Swaps in a nanobody against a Halorubrum DUF7344 protein

The starting design is a nanobody that sits against a mostly helical surface of its target, a DUF7344 domain-containing protein from Halorubrum. Every structure and outcome here is computed, and none is measured.

Target sequence: MTDTDTSLATLFDVLSHARRRSIILAVACAPAGVQLRTVAEFQYAIEHDVTPTAAATRSVTILQTNLKRSHLEPLEAAGCITRSGDRLHAGPTHGWALALIAVGALVGA

Starting nanobody: QVQLVESGGGLVQAEGSLRLSCLVSGDTISGNIAGWYRQAPGKQREFVARIYDYPDIYYADSVRGRFTISKDNSKKTLYLQMGSLQPEDTAVYYCRLLSLFTYWGQGTQVTVSS

The two are predicted to dock like this:
């Protein structure tokens, strides 16, 4: 029994959130896994148009909590990521999720 | 393609109010991060306000309490209600959408006369 039979429609729904797409991309760039805190720092920088080193510690912590509470479980349920503590890794459907993001980028360009 | 079109700018007296709108086409505001920036002559573009789903809202300190960001996901429209306007709020205001890429509108001029 496996949880890897995620429909394309489910992937589209899960990927309708900018922060979830950012998590998928961050995992793609870190084959050994990426800490959730690091993802939050990167996401904060993108959202505020600043460098990661300019991010206020408190504001990054708030964003990290949002990622954890609102976005990790849907991504895990869809098979896009797995967790080892707060370190995130590619899950069984990560490749499909990444491909859908890439196709959207080509069409939107 | 994604397009952002701002409207609602203009000339207003100090202490007056304006409401800016930004219509998003080719993408949605729901699930994405939307915000307002401004650029005054001779200055770098600066953050004004940002909104996300389950209203994750942030404001720059200089506008907190005077400006209100909001959105209507069904109308694909982002708003900025600007109150208690001062001459230092004079700038070109830009709508920003962070979805797959960062998208910017062309801007709308706000001029606050004393």
């Amino acid at each position: 029994m496996t949880d890897t039979d995620t429909s394309l429609a489910t992937l589209f729904d899960v990927l309708s959130h900018a922060r979830r797409r950012s998590i998928i991309l961050a995992v793609a760039c870190a084959p050994a896994g990426v800490q959730l805190r690091t993802v939050a720092e990167f996401q904060y920088a993108i959202e505020h148009d600043v460098t990661p080193t300019a991010a206020a510690t408190r504001s990054v912590t708030i964003l990290q909590t949002n990622l954890k509470r609102s976005h990790l479980e849907p991504l895990e349920a869809a098979g896009c990521i797995t967790r080892s503590g707060d370190r995130l890794h590619a899950g069984p459907t990560h490749g499909w999720a990444l491909a859908l993001i890439a196709v959207g980028a080509l069409v939107g360009a | 393609q994604v397009q952002l079109v701002e409207s609602g700018g203009g000339l207003v007296q100090a202490e007056g109010s304006l409401r800016l709108s930004c219509l998003v086409s080719g993408d949605t505001i729901s699930g994405n991060i939307a915000g307002w920036y401004r650029q005054a002559p001779g200055k770098q573009r600066e953050f004004v306000a940002r909104i996300y789903d389950y209203p994750d809202i942030y404001y720059a300190d200089s506008v907190r309490g005077r400006f209100t960001i909001s959105k209507d996901n069904s109308k694909k429209t982002l708003y900025l209600q600007m109150g208690s306007l001062q001459p230092e709020d004079t700038a070109v205001y830009y709508c920003r959408l962070l979805s797959l890429f960062t998208y910017w509108g062309q801007g709308t001029q706000v001029t606050v006369s004393s």

Numbering is sequential along each chain, with no antibody scheme, and residues belong to the binder unless marked as the target's.

All three binding loops take part. In CDR1, G31 and N32 hydrogen-bond to target A18 and R21 respectively, and I33 rests on target E47. In CDR2, R50 forms a salt bridge with target E47 and D56 forms one with target R19, while Y52 lies against target R19 and H71. In CDR3, R96 and L98 meet target I46 and E47, and L100 and F101 cover a patch at target G104 and A105. Framework Y37 reaches target E47 and D49.

1. Q: Y58 in CDR2 only grazes target H48, S59 and I62. True or false: relative to the start, Y58K is predicted to favor binding. A: False; binding looks unaffected. Lysine also just brushes target H48 and S59, so the position probably contributes little. The start remains the working design, the one on which the next variant is built.

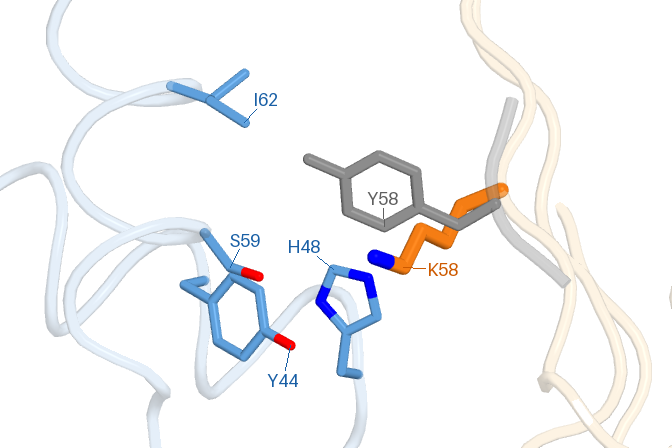
Y58K near target Y44, H48, S59 and I62, with the old side chain gray, the new one orange and target residues blue. Each close-up shows one of several predicted models, with close polar atoms joined by dashes; the discussion ignores those that don't recur across predictions.

2. Q: Y54 and P55 in CDR2 make no lasting contact with the target. Does the variant with Y54P and P55S retain, exceed or fall short of the working design's predicted binding? A: It exceeds it, and both swaps are kept. Neither new residue settles on the target, but Y52 gains hydrogen bonds to target H17 and H71, and binder L100 reaches target R21. Y37 loses its bond to the backbone of target E47. Moving the rigid proline may reshape the loop, though neither swap can be credited alone.

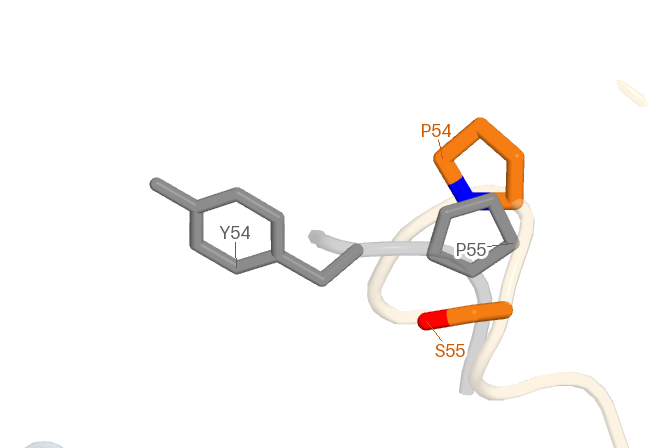
Y54P and P55S, with the old binder laid onto the new pose and no target residue close enough to draw.

3. Q: Binder L100 in CDR3 lies against target R21, G104 and A105. Would L100Y make the binder better? A: Probably, yes, and it joins the working design. Tyrosine keeps those contacts and adds target I101. S99 now hydrogen-bonds to target R21, and V2 meets target G108 with a backbone hydrogen bond. A flat ring plausibly suits the shallow surface that glycine and alanine leave on a helix.

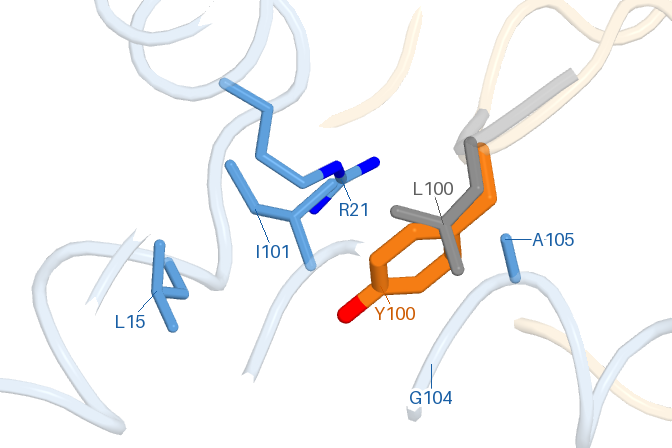
L100Y among target L15, R21, I101, G104 and A105.

4. Q: R96 in CDR3 hydrogen-bonds to the backbone of target I46 and E47. Does R96K help or hurt predicted binding? A: Neither, so R96 stays. Lysine keeps only the bond to target I46, which suggests that one such bond from a long, positive side chain is enough.

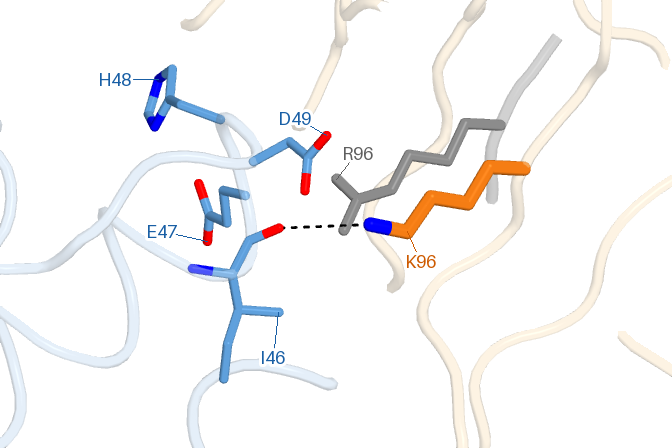
R96K beside target I46, E47, H48 and D49.

5. Q: R96 holds the backbone of target I46 and E47, and Y100 covers target R21, I101, G104 and A105. Is the variant with R96V and Y100L predicted to bind more strongly? A: No, it appears to bind far more weakly and is dropped. It cannot be placed reliably, so its contacts are unknown. Valine offers no side-chain hydrogen bond and leucine has no ring; either loss could matter.

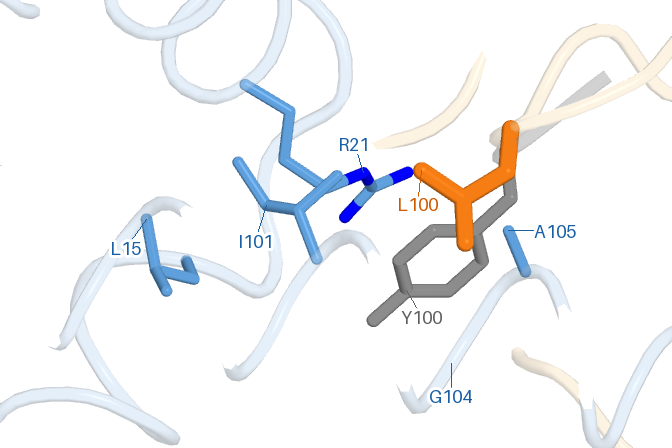
The Y100L swap with target L15, R21, I101, G104 and A105.

6. Q: Y100Q puts a polar amide where the ring meets target R21, I101, G104 and A105. Could you check whether it gives the target a stronger partner? A: No, a far weaker one is predicted, and Y100 stays. Glutamine packs only against target G104, while V2 lets go of target G108 and S99 loses its bond to target R21. A flexible, polar side chain seems a poor cover for this largely nonpolar patch.

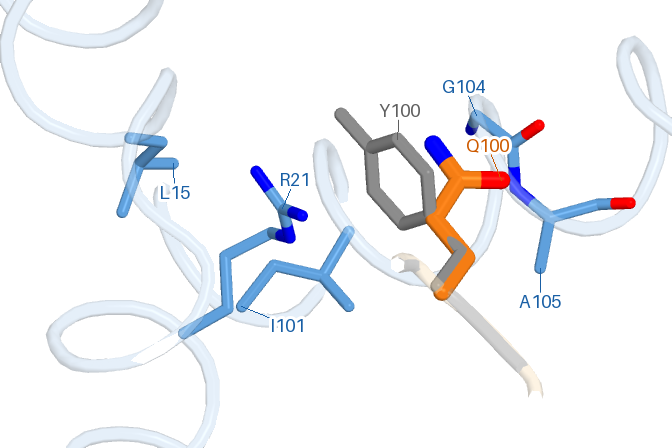
Y100Q facing target L15, R21, I101, G104 and A105.

7. Q: F101 in CDR3 rests on target A105. True or false: relative to the working design, F101L is expected to favor binding. A: True, and the swap is carried forward. Leucine touches both target A105 and A109. Its branched shape may fit these small alanines better than a rigid ring does.

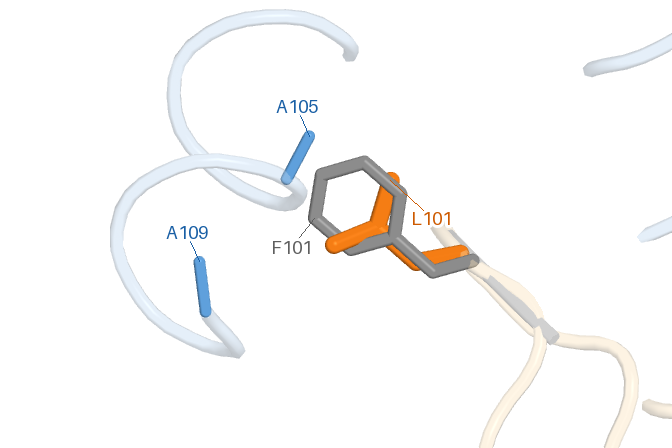
F101L next to target A105 and A109.

8. Q: Y58 now leans on target H48, and Y100 still covers target R21, I101, G104 and A105. Determine whether the variant with Y58K and Y100L retains, exceeds or falls short of the working design's predicted binding. A: It falls far short and is set aside. Lysine only skims target H48 and S59, and leucine misses target I101. S99, L101 and Y103 lose their contacts with target R21, A105 and G108 respectively. The earlier single swaps point to Y100L as the likelier cause.

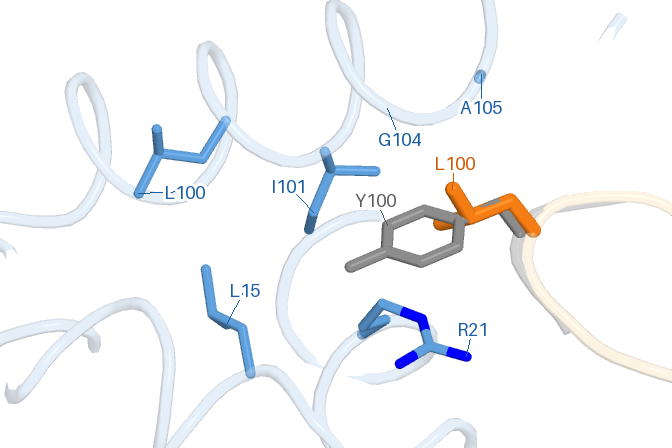
Y100L with target L15, R21, L100, I101, G104 and A105.

9. Q: Y58 lies against target H48, and S99 in CDR3 hydrogen-bonds to target R21. Would Y58E with S99T make the binder better? A: Probably not; it looks far worse, and neither is kept. Glutamate hydrogen-bonds to target H48, and threonine bonds to target R21 through its backbone. W104 gains contact with target D49, but R50 stops packing against target H48, as does L101 against target A105. An added negative charge or a crowded CDR3 could be responsible, and the two cannot be separated here.

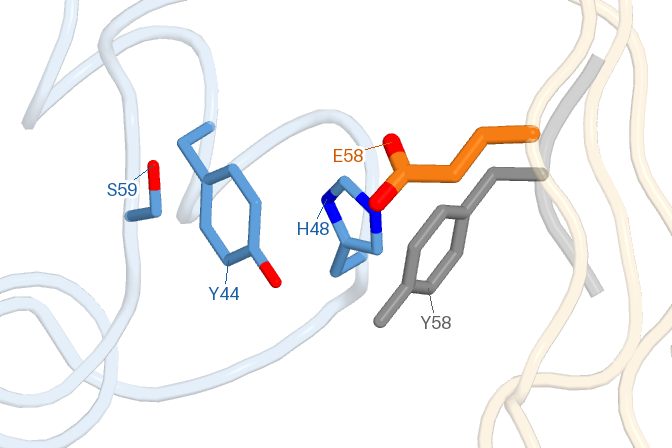
Y58E near target Y44, H48 and S59.

10. Q: Y52 in CDR2 hydrogen-bonds to target H17 and H71 and lies along target R19. Does Y52E help or hurt modelled binding? A: It hurts, so Y52 stays. Glutamate forms a salt bridge with target R19 but loses both histidine bonds. Elsewhere, I33 and Y58 gain contacts while V2, R50 and S99 lose some. The new charge pair apparently cannot replace the reach of tyrosine's ring and hydroxyl.

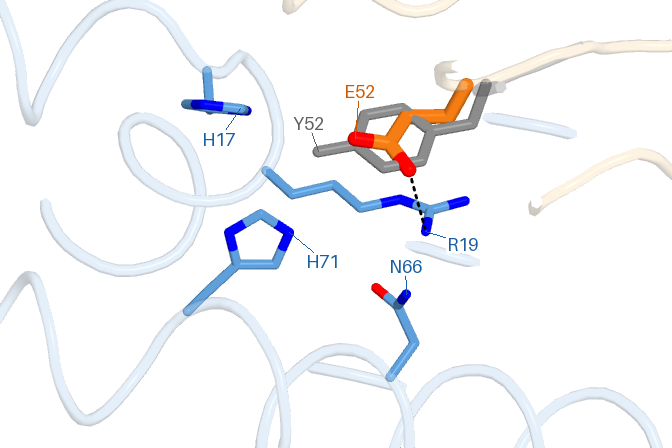
Y52E among target H17, R19, N66 and H71.

11. Q: Y100 sits on target R21, I101, G104 and A105. With binder L101 in place, is the variant with Y100L alone predicted to bind more strongly? A: No, it appears to bind far more weakly, and tyrosine stays. Leucine touches the same residues, so the contacts do not explain the drop. The ring may simply cover them more fully.

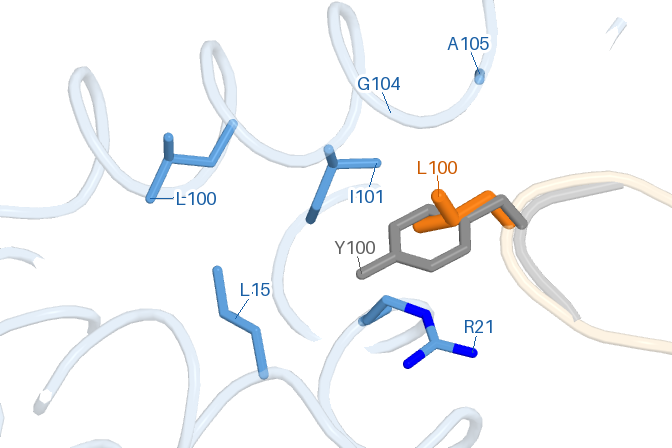
The single swap Y100L beside target L15, R21, L100, I101, G104 and A105.

12. Q: I33 in CDR1 rests against target E47. Can you check whether I33N gives the target a stronger partner? A: No, the prediction is a much weaker one, and I33 remains. Asparagine keeps the contact and even adds a hydrogen bond to target E47, leaving the loss unexplained. Perhaps isoleucine supports the loop, or burying an amide costs more than the bond repays.

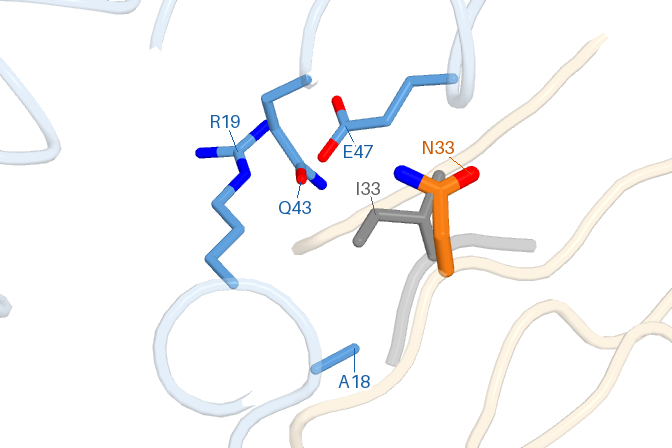
I33N with target A18, R19, Q43 and E47.

13. Q: S99 hydrogen-bonds to target R21. True or false: S99F would favor binding over the working design. A: False; it is predicted to disfavor binding and is not adopted. Phenylalanine bonds to target R21 through its backbone, and N32 gains contact with target A18. The ring finds no packing partner on the target, so it probably offers little in return for serine's hydroxyl.

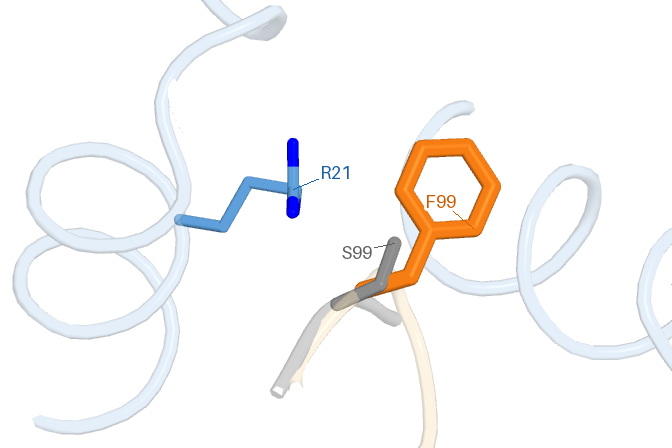
S99F beside target R21.

14. Q: L98 in CDR3 lies against target I46 and E47. Does the L98Y variant retain, exceed or fall short of the working design's computed binding? A: It retains it, and L98 stays. Tyrosine still touches target I46, trades target E47 for target A18, and hydrogen-bonds to target S22. The gains and losses seem to balance.

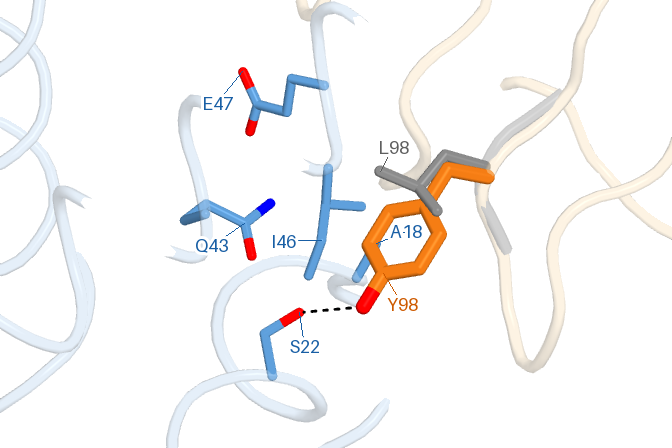
L98Y among target A18, S22, Q43, I46 and E47.

15. Q: Y100W puts a larger ring where tyrosine meets target R21, I101, G104 and A105. Would it make the binder better? A: Probably not; it looks worse, so the working design is unchanged. Tryptophan reaches target F12 but gives up target A105. The patch seems to select for tyrosine's size and shape, beyond aromatic character alone.

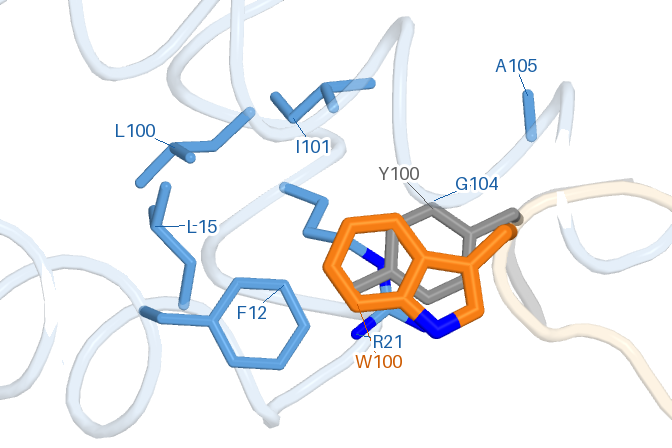
Y100W with target F12, L15, R21, L100, I101, G104 and A105.

16. Q: S99D places a negative charge where serine hydrogen-bonds to target R21. Does it help or hurt predicted binding? A: It hurts badly, and S99 stays. A salt bridge might be expected, but no dependable arrangement of the complex emerges to inspect. The nearby negative charge of target E47 may be unwelcoming, or the loop may need a smaller residue.

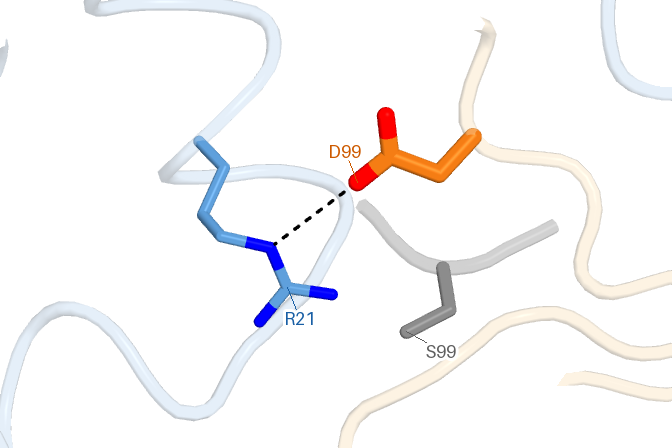
S99D next to target R21.

17. Q: The ring of Y58 leans on target H48. Is the Y58A variant predicted to bind more strongly? A: No, it appears comparable, and Y58 is retained. Alanine hardly reaches target H48, and R50 also stops packing there. As with Y58K alone, the ring looks dispensable.

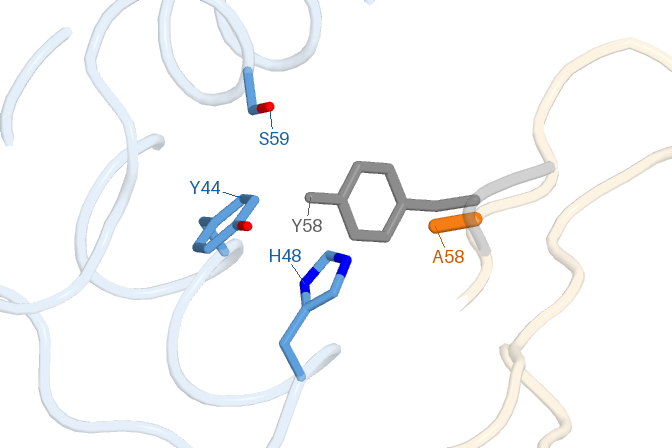
Y58A near target Y44, H48 and S59.

18. Q: R50 in CDR2 pairs with target E47 and touches target H48, but sits near the like charge of target R19. L101 covers target A105 and A109. Could you check whether R50A with L101T gives the target a stronger partner? A: No, a far weaker one is computed, and both swaps are discarded. How this variant sits is uncertain. Losing the salt bridge, the nonpolar cover or both could account for the result.

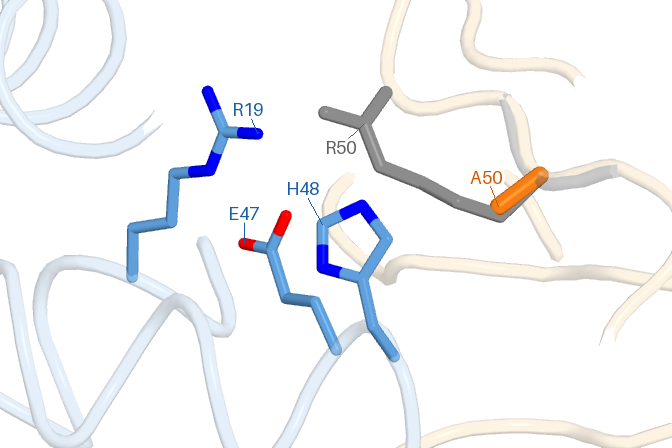
R50A with target R19, E47 and H48, the variant laid onto the earlier design's pose.

19. Q: Y103, at the end of CDR3, lies over target G108. True or false: relative to the working design, Y103T would favor binding. A: False; it is predicted to disfavor binding strongly, and Y103 stays. No trustworthy placement is found. Threonine may be too short to cover the backbone that glycine leaves exposed.

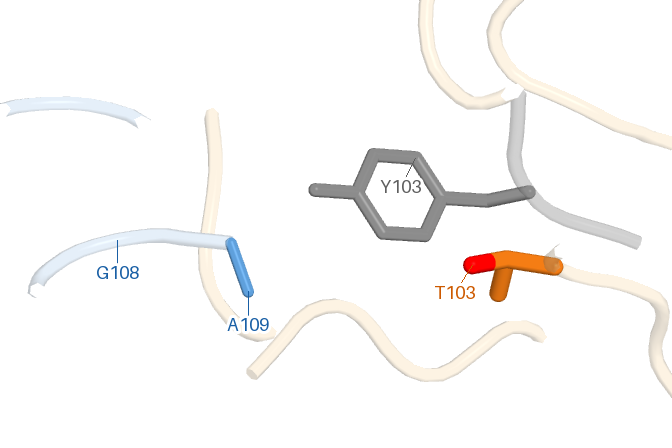
Y103T beside target G108 and A109.

The best design overall carries Y54P, P55S, L100Y and F101L. It is predicted to bind far better than the start, and its interface is modelled with confidence.

Final nanobody: QVQLVESGGGLVQAEGSLRLSCLVSGDTISGNIAGWYRQAPGKQREFVARIYDPSDIYYADSVRGRFTISKDNSKKTLYLQMGSLQPEDTAVYYCRLLSYLTYWGQGTQVTVSS

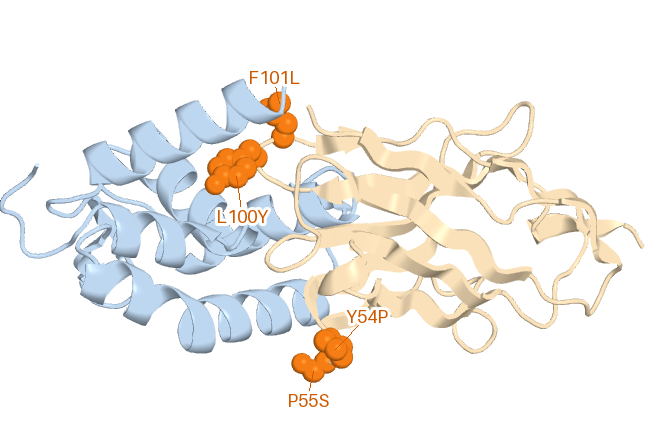
The whole final complex, with the target pale blue, the binder pale orange and the side chains that differ from the start as orange spheres.

The predictions favor a CDR3 that closely covers the small target residues G104, A105, G108 and A109. That means tyrosine at binder position 100, leucine over phenylalanine at 101, and tyrosine over threonine at 103. Beside them, a small serine at binder position 99 is preferred for bonding to target R21.

Around target I46 and E47, the favored design keeps a nonpolar I33, a positive hydrogen-bond donor at binder position 96 and the R50 salt bridge, although R50 is never changed alone. In CDR2, the predictions prefer Y52 bonding to target H17 and H71, with P54 and S55 taken as a pair. There is more freedom at binder position 58, which accepts lysine or alanine, and at 98, which accepts tyrosine.

The predictions argue against leucine, glutamine or tryptophan at binder position 100, phenylalanine or aspartate at 99, glutamate at 52 and asparagine at 33. On this surface, a side chain that already fits tends to be worth more than an added hydrogen bond or a matching charge.